Student: The target is an actinomycete phosphoribosylglycinamide formyltransferase, possibly just one domain of it, and the binder is a nanobody.

Target: MTGTPPRDRVVKIVGDLPEATASGDQHLTLAVRKKTFGYFLDDHHGDGIVGVALKAAAGEQDALVRSDPSRYYVPSYLGSKGWVGVRLDVDGVDWGEVRELITEAYRLQAPRTLLRQLSEHS

Starting nanobody: QVQLVETGGGLVQPGGSLKLSCAASGSTFGIYRMGWYRQAPGKQRELVATMRRKRVLISEDSVKGRFTISRDNAKNTVYLQMNSLKPEDTAVYYCNAFSYDGEYQEYWGQGTQVTVSS

Predicted complex (target, then binder):
């Protein structure tokens, strides 16, 4: 697949979220006001996966992985906390879905004042 | 404190259609998932379909192609369009919602009866 690298797409999505940051080099920490809601991970621990590991609401990891295990996975270390991995290294990545999931992870971490700001723009 | 009210149930012939609606009211800001369950007489309540704010998450295999879940987030309403109804679809259909606003909460409606009979 040609096109914009997954890393750049994730940075763009995060940049649209009030006060969210994506910082790092090979891997990116996705945070809002010092609270992490995700990671962009590129071959983390030699696993060969390019994806995002995202904070997920209770029950969402299991539901997503069961719905499409080719796109969603249980990330190392974070999986026991209910976080979900989303593959960005497969054909036909649905970037609208990825944006929604990154936004949902942000909603779980961001303070209420920023969530109200987000609702006014969506 | 979310209230869920289902409407649209009723009696319909096999092969017919119904559209269920469930309106959420109260503190709806944190709702991140809404869905439909059903319970037939003498059976356990089972998932029919559930969706996140913008995407379908799960739809039961026995209803795929016949039932479609959708949401109108501006109205805080979830729908279940039921086509090609069979007697086996007879059940009470319950609306369900999950919310998070610092704490997780689960809400249920009182249900609406769907009866498929000739």
């Amino acid at each position: 697949m040609t096109g914009t690298p997954p890393r750049d797409r994730v940075v763009k999505i995060v940049g649209d979220l009030p006060e969210a940051t994506a910082s790092g080099d090979q891997h990116l920490t996705l945070a809002v006001r010092k609270k992490t809601f995700g990671y962009f991970l590129d071959d983390h621990h030699g696993d060969g996966i390019v994806g995002v590991a995202l904070k997920a609401a209770a029950g969402e990891q299991d539901a997503l992985v069961r719905s499409d295990p080719s796109r969603y996975y249980v990330p190392s270390y974070l999986g026991s906390k209910g976080w979900v991995g989303v593959r960005l290294d497969v054909d036909g990545v649905d970037w609208g879905e990825v944006r929604e999931l990154i936004t949902e992870a942000y909603r779980l971490q961001a303070p209420r004042t920023l969530l109200r700001q987000l609702s006014e723009h969506s | 404190q979310v209230q869920l009210v289902e409407t649209g149930g009723g009696l319909v012939q096999p092969g017919g259609s119904l559209k269920l609606s469930c309106a959420a009211s109260g503190s709806t800001f944190g709702i991140y998932r809404m869905g439909w369950y059903r319970q037939a007489p003498g059976k356990q309540r089972e998932l029919v379909a559930t969706m996140r704010r913008k995407r379908v998450l799960i739809s039961e295999d026995s209803v795929k192609g016949r039932f479609t879940i959708s949401r109108d987030n501006a109205k805080n309403t979830v729908y279940l369009q039921m086509n090609s109804l069979k007697p086996e679809d007879t059940a009470v259909y319950y609306c369900n919602a999950f919310s998070y606003d610092g704490e997780y909460q689960e809400y249920w409606g009182q249900g609406t009866q769907v009866t498929v009979s000739s």

Numbering runs sequentially along each chain, with no antibody scheme. How does the starting design sit?

Tutor: Every structure and binding change here is computed by a model, not measured. The nanobody lies against a mostly helical surface. Its CDR2 arginines R52, R53 and R55 form salt bridges across an acidic patch of target D94, E97, E100 and E104. CDR1 reaches target A57, E60 and L115, while CDR3 contacts include target L108 and R112. This design is our first reference, meaning the best so far.

Student: Binder L57, in CDR2, rests on target A63 and L64. Would L57F change binding?

Tutor: Yes, predicted binding is far weaker, and the model cannot place the mutant confidently. A rigid aromatic ring may be too bulky against that helix.

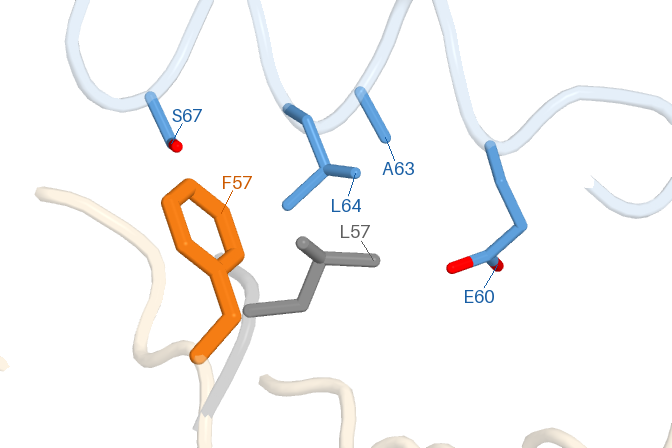
L57F overlaid near target E60, A63, L64 and S67, with the old side chain gray, the new one orange and target residues blue. These views use one predicted model apiece and draw its polar contacts as dashes; a bond that most other predictions lack is treated as absent in the text.

Student: Binder Y32 in CDR1 touches target A57 and E60, K54 in CDR2 contacts target E100 and hydrogen-bonds to it through backbone, and Y100 in CDR3 meets target L108. Do Y32F, K54S and Y100V together favor binding?

Tutor: They do in the prediction, and this mutant becomes the reference. F32 adds target E104, V100 adds target R107, and S54 makes no lasting contact. Binder R52 gains salt bridges to target E60 and E104, R53 lets go of that E104, and F29 shifts from target L115 to S119. Smaller side chains may let the loops settle differently, but no single swap can take the credit.

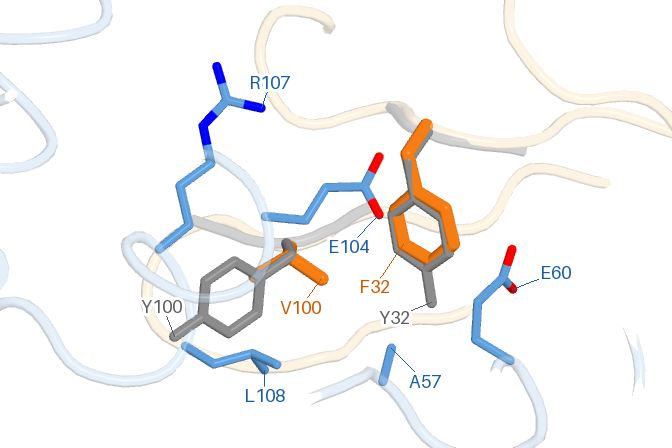
Y32F and Y100V near target A57, E60, E104, R107 and L108.

Student: Binder R53 now leans on target E100, I58 touches target A63, and D101 grazes target R112 and L115. Is the R53P, I58V, D101M mutant predicted to bind better?

Tutor: No, much worse, with no reliable pose. Proline removes a positive charge beside the acidic patch and constrains CDR2, which makes it a suspect, though the swaps are not separated.

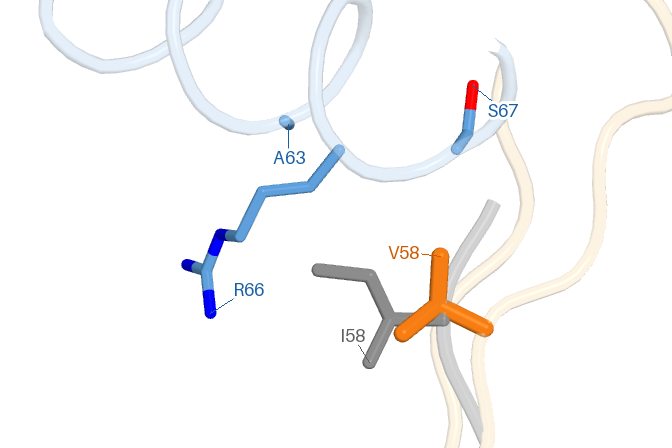
I58V overlaid near target A63, R66 and S67.

Student: Binder G30, in CDR1, only brushes target R107. Does binding go down after G30I?

Tutor: Yes, the computed drop is large, and the placement becomes uncertain. So slight a contact does not explain it. Perhaps the loop, in this sequence, accommodates a branched residue poorly.

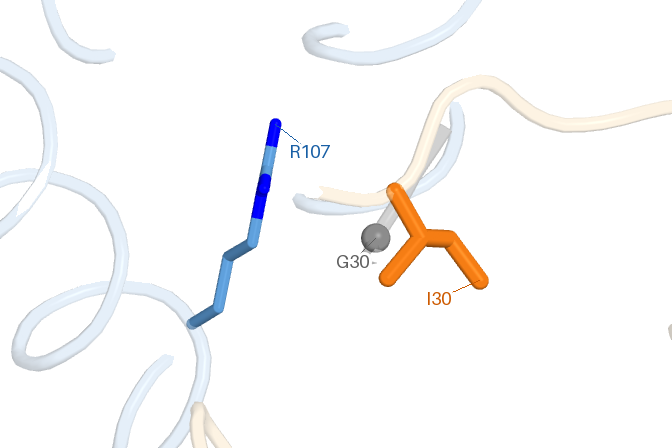
G30I overlaid near target R107.

Student: Binder V100 sits against target R107 and L108. Would V100T make any difference?

Tutor: Yes, it is expected to bind more weakly. T100 keeps target L108 and makes a backbone hydrogen bond with R107, but no longer packs against that arginine. Binder R52 also loses its salt bridge to target E100. Threonine is shaped like valine, so its hydroxyl probably suits this greasy spot less well than a methyl.

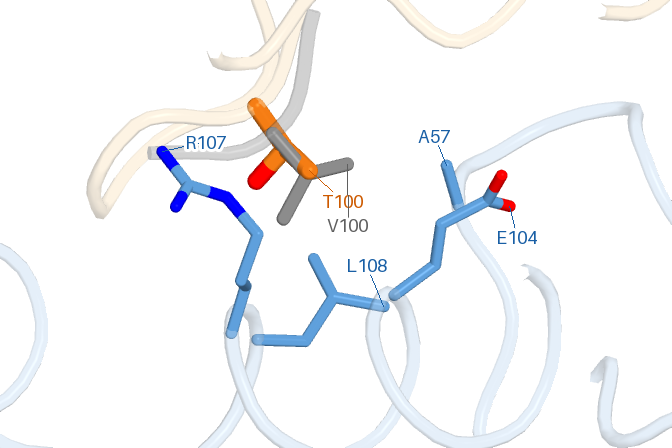
V100T among target A57, E104, R107 and L108.

Student: Take the same valine, on target R107 and L108. Does V100F favor or disfavor binding?

Tutor: It disfavors modelled binding. F100 keeps both neighbors, but other contacts rearrange. Binder R52 loses target E97 and L101 while gaining L64, and binder R55 pairs with target D68 while nearing the like-charged R71. The larger ring may nudge the whole nanobody, suggesting that size matters here as well as hydrophobicity.

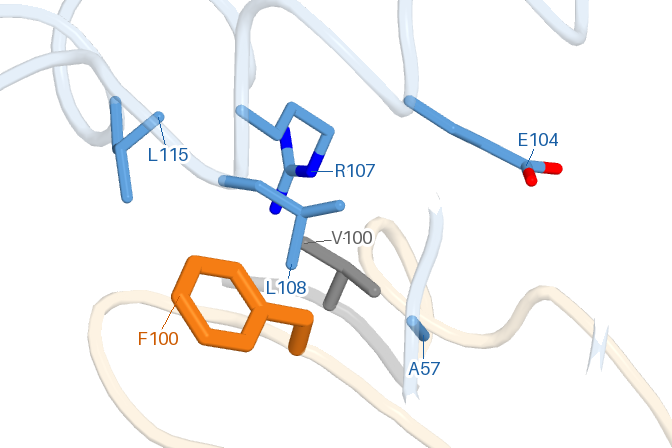
V100F among target A57, E104, R107, L108 and L115.

Student: Binder F32 lies across target A57, E60 and E104. Is F32H predicted to be the better binder?

Tutor: No, it is predicted to be worse. H32 retains only target E104. Histidine might seem a natural partner for glutamates, but this site appears to reward a broad nonpolar ring covering the alanine and the glutamates' carbon stems.

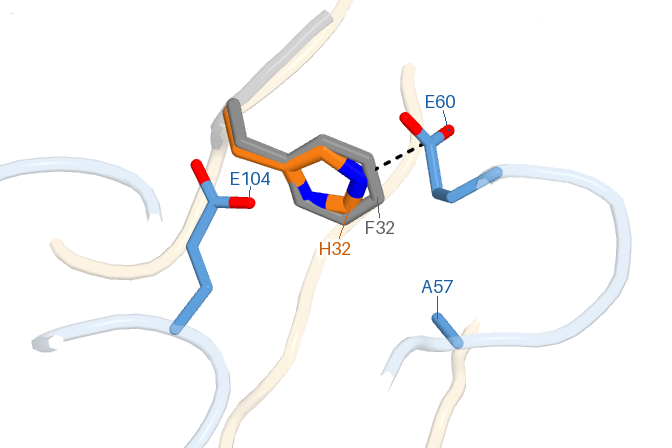
F32H beside target A57, E60 and E104.

Student: In the reference, binder L57 touches target A63, L64 and S67. Does binding fall with L57K?

Tutor: Yes, steeply in the prediction, and no trustworthy complex emerges. Lysine puts a charge on a largely nonpolar patch. Taken with L57F, this suggests the site needs both leucine's shape and its hydrophobicity.

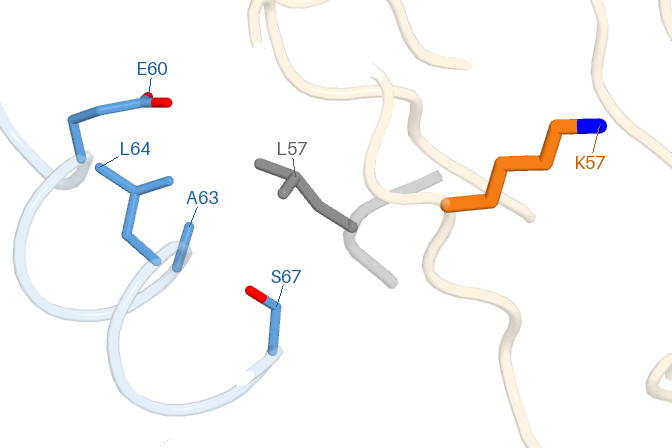
L57K overlaid near target E60, A63, L64 and S67.

Student: Binder F29, in CDR1, rests against target S119. Would F29D alter binding?

Tutor: Yes, predicted binding is stronger, and this becomes the reference. D29 hydrogen-bonds to target S119. A carboxylate plausibly suits that polar edge better than a phenyl ring, especially with the positive target R107 nearby.

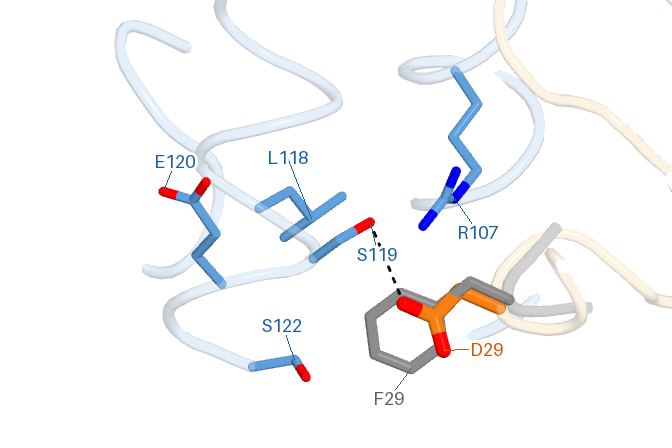
F29D near target R107, L118, S119, E120 and S122.

Student: Binder D29 has that hydrogen bond, G30 skims target R107, and S99 in CDR3 has no regular partner. How do D29F, G30S and S99A together affect binding?

Tutor: They strongly disfavor it in the model, which settles on no convincing pose. Losing the bond to target S119 may contribute, but earlier designs dock with F29, so the other swaps or the combination probably matter too.

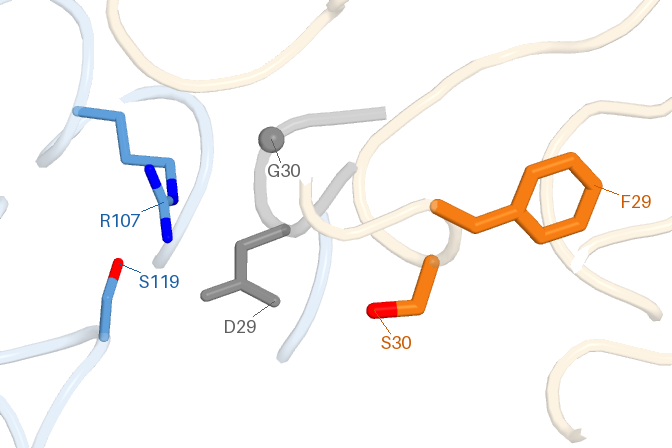
D29F and G30S overlaid near target R107 and S119.

Student: Binder R52 forms salt bridges with target E60, E97 and E104 and lies against L101. Binder G30 is at the fringe of target R107, and I58 is on target A63. Is the G30D, R52L, I58V mutant predicted to be better?

Tutor: No, far worse, and its position on the target is unresolved. Removing the arginine from among those glutamates is the likeliest cause, although this mutant alone cannot show that.

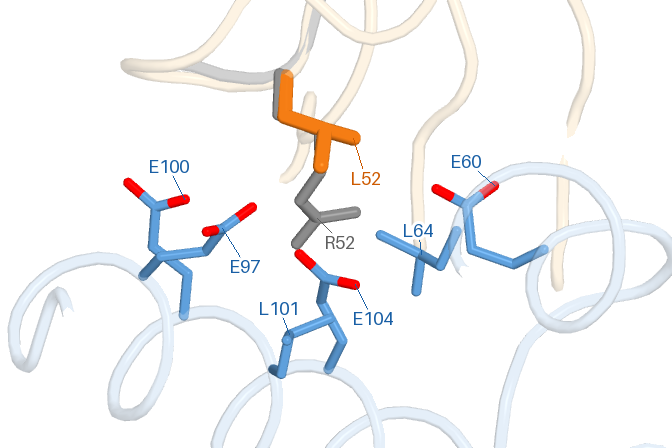
R52L overlaid among target E60, L64, E97, E100, L101 and E104.

Student: Binder E103, in CDR3, has no stable contact with the target. Does E103Y lower binding?

Tutor: No, computed binding stays about level, so the reference stands. Y103 only grazes target R112, probably too lightly to matter.

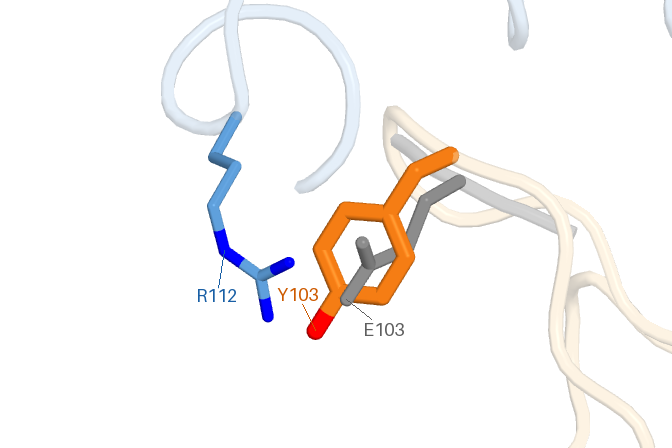
E103Y near target R112.

Student: Back to binder R52, amid target E60, E97, L101 and E104. Would R52L by itself change binding?

Tutor: Yes, it is predicted to bind far more weakly, again without a dependable pose. This swap is therefore damaging enough alone. Leucine could offer nonpolar contact to target L101, but cannot balance the surrounding negative charges.

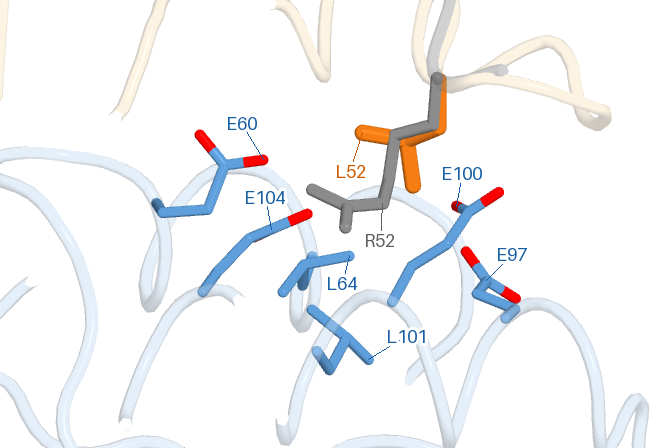
R52L alone, overlaid among target E60, E97, L101 and E104.

Student: Binder V56, in CDR2, makes no consistent target contact. Does V56P favor or disfavor binding?

Tutor: Neither, by the prediction, and we keep the reference. P56 also stays clear of the target. A backbone hydrogen bond between binder G102 and target R107 disappears without evident cost. The loop seems to tolerate proline at this position.

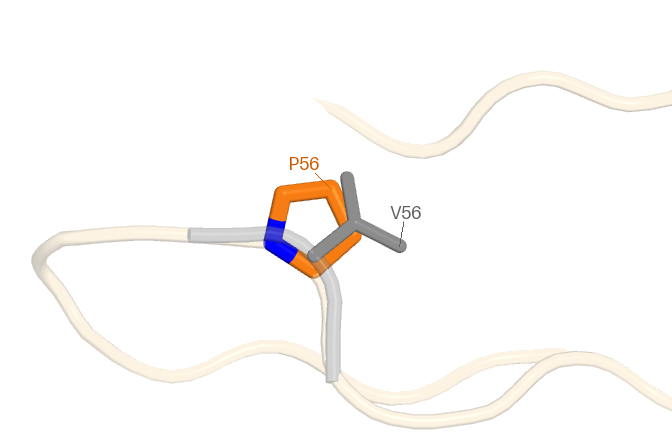
V56P, with no target residue close enough to draw.

Student: Binder F32 covers target A57, E60 and E104, and binder L57 meets target A63, L64 and S67. Binder V100 touches target R107 and L108, with a backbone hydrogen bond to the arginine. Is F32G, L57V, V100L predicted to bind better?

Tutor: No, much worse, with no credible docking. Glycine removes the ring, valine shortens the reach at 57, and leucine adds bulk at 100. Each disturbs a packing site, so the blame cannot be divided.

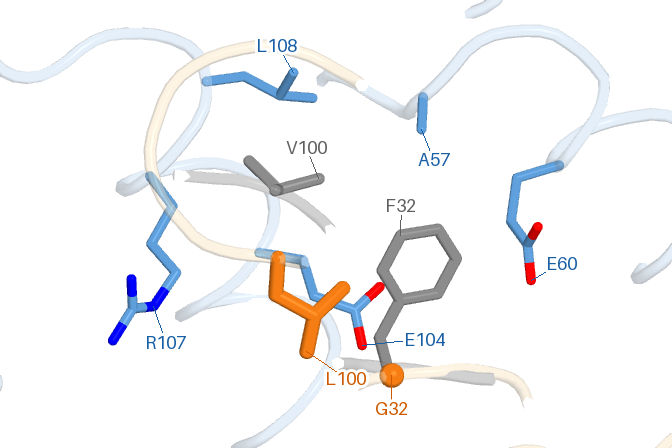
F32G and V100L overlaid near target A57, E60, E104, R107 and L108.

Student: Binder G30 lightly touches target R107, while F98 and E103 in CDR3 have no persistent contacts. After G30I, F98A and E103Y, does binding go down?

Tutor: No, predicted binding goes up, making this the reference. I30 just brushes target R107 and S119, and neither A98 nor Y103 holds a contact. Binder D29 gains a salt bridge to target R107, and binder R55 gains one to target D68. Binder R55 and L57 lose target S67, and binder Y104 loses target A58.

The benefit looks indirect, perhaps from loops repositioning. G30I alone is very harmful in the earlier F29 design, and E103Y alone is neutral, so context seems to matter. F98A is never tested separately.

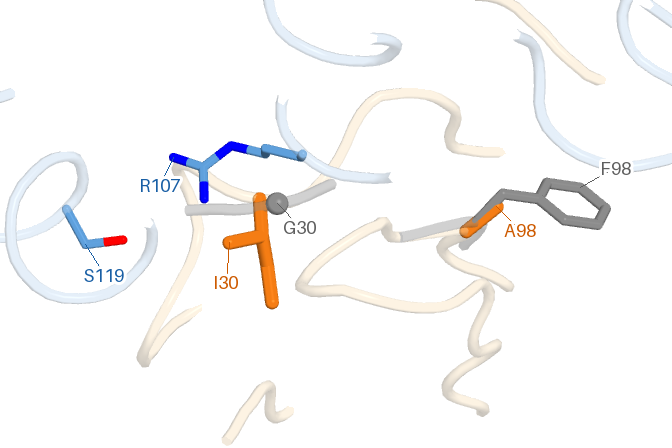
G30I and F98A, with target R107 and S119.

Student: Which design is best overall?

Tutor: That last mutant, which carries F29D, G30I, Y32F, K54S, F98A, Y100V and E103Y. It has a confidently modelled interface and is predicted to bind far better than the start.

Final nanobody: QVQLVETGGGLVQPGGSLKLSCAASGSTDIIFRMGWYRQAPGKQRELVATMRRSRVLISEDSVKGRFTISRDNAKNTVYLQMNSLKPEDTAVYYCNAASVDGYYQEYWGQGTQVTVSS

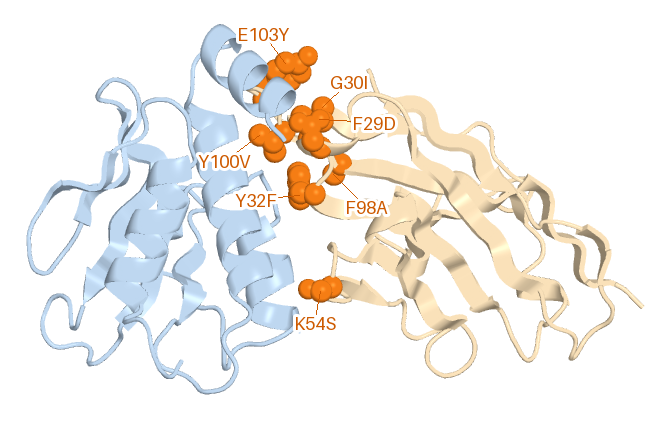
The final complex, with the target pale blue, the binder pale orange and side chains that differ from the start as orange spheres.

Student: So what does this target want from a binder?

Tutor: The predictions favor positive charge facing its acidic patch, particularly binder R52, which ends up between target E60 and E104. Binder R33 pairs with target E60, R53 with E100, and R55 with D68 and E97, though those arginines are not tested individually.

They also favor closely fitted nonpolar side chains: phenylalanine at binder 32 over target A57, E60 and E104, leucine at binder 57 on target A63 and L64, and valine at binder 100 against target R107 and L108. At the polar edge, they prefer aspartate at binder 29, reaching target S119 and R107.

Binder positions 56 and 103 look tolerant, while 30 seems to depend on its surroundings. The predictions argue against removing the charge at binder 52, putting an aromatic ring or a charge at 57, using histidine at 32, or making 100 polar or bulky.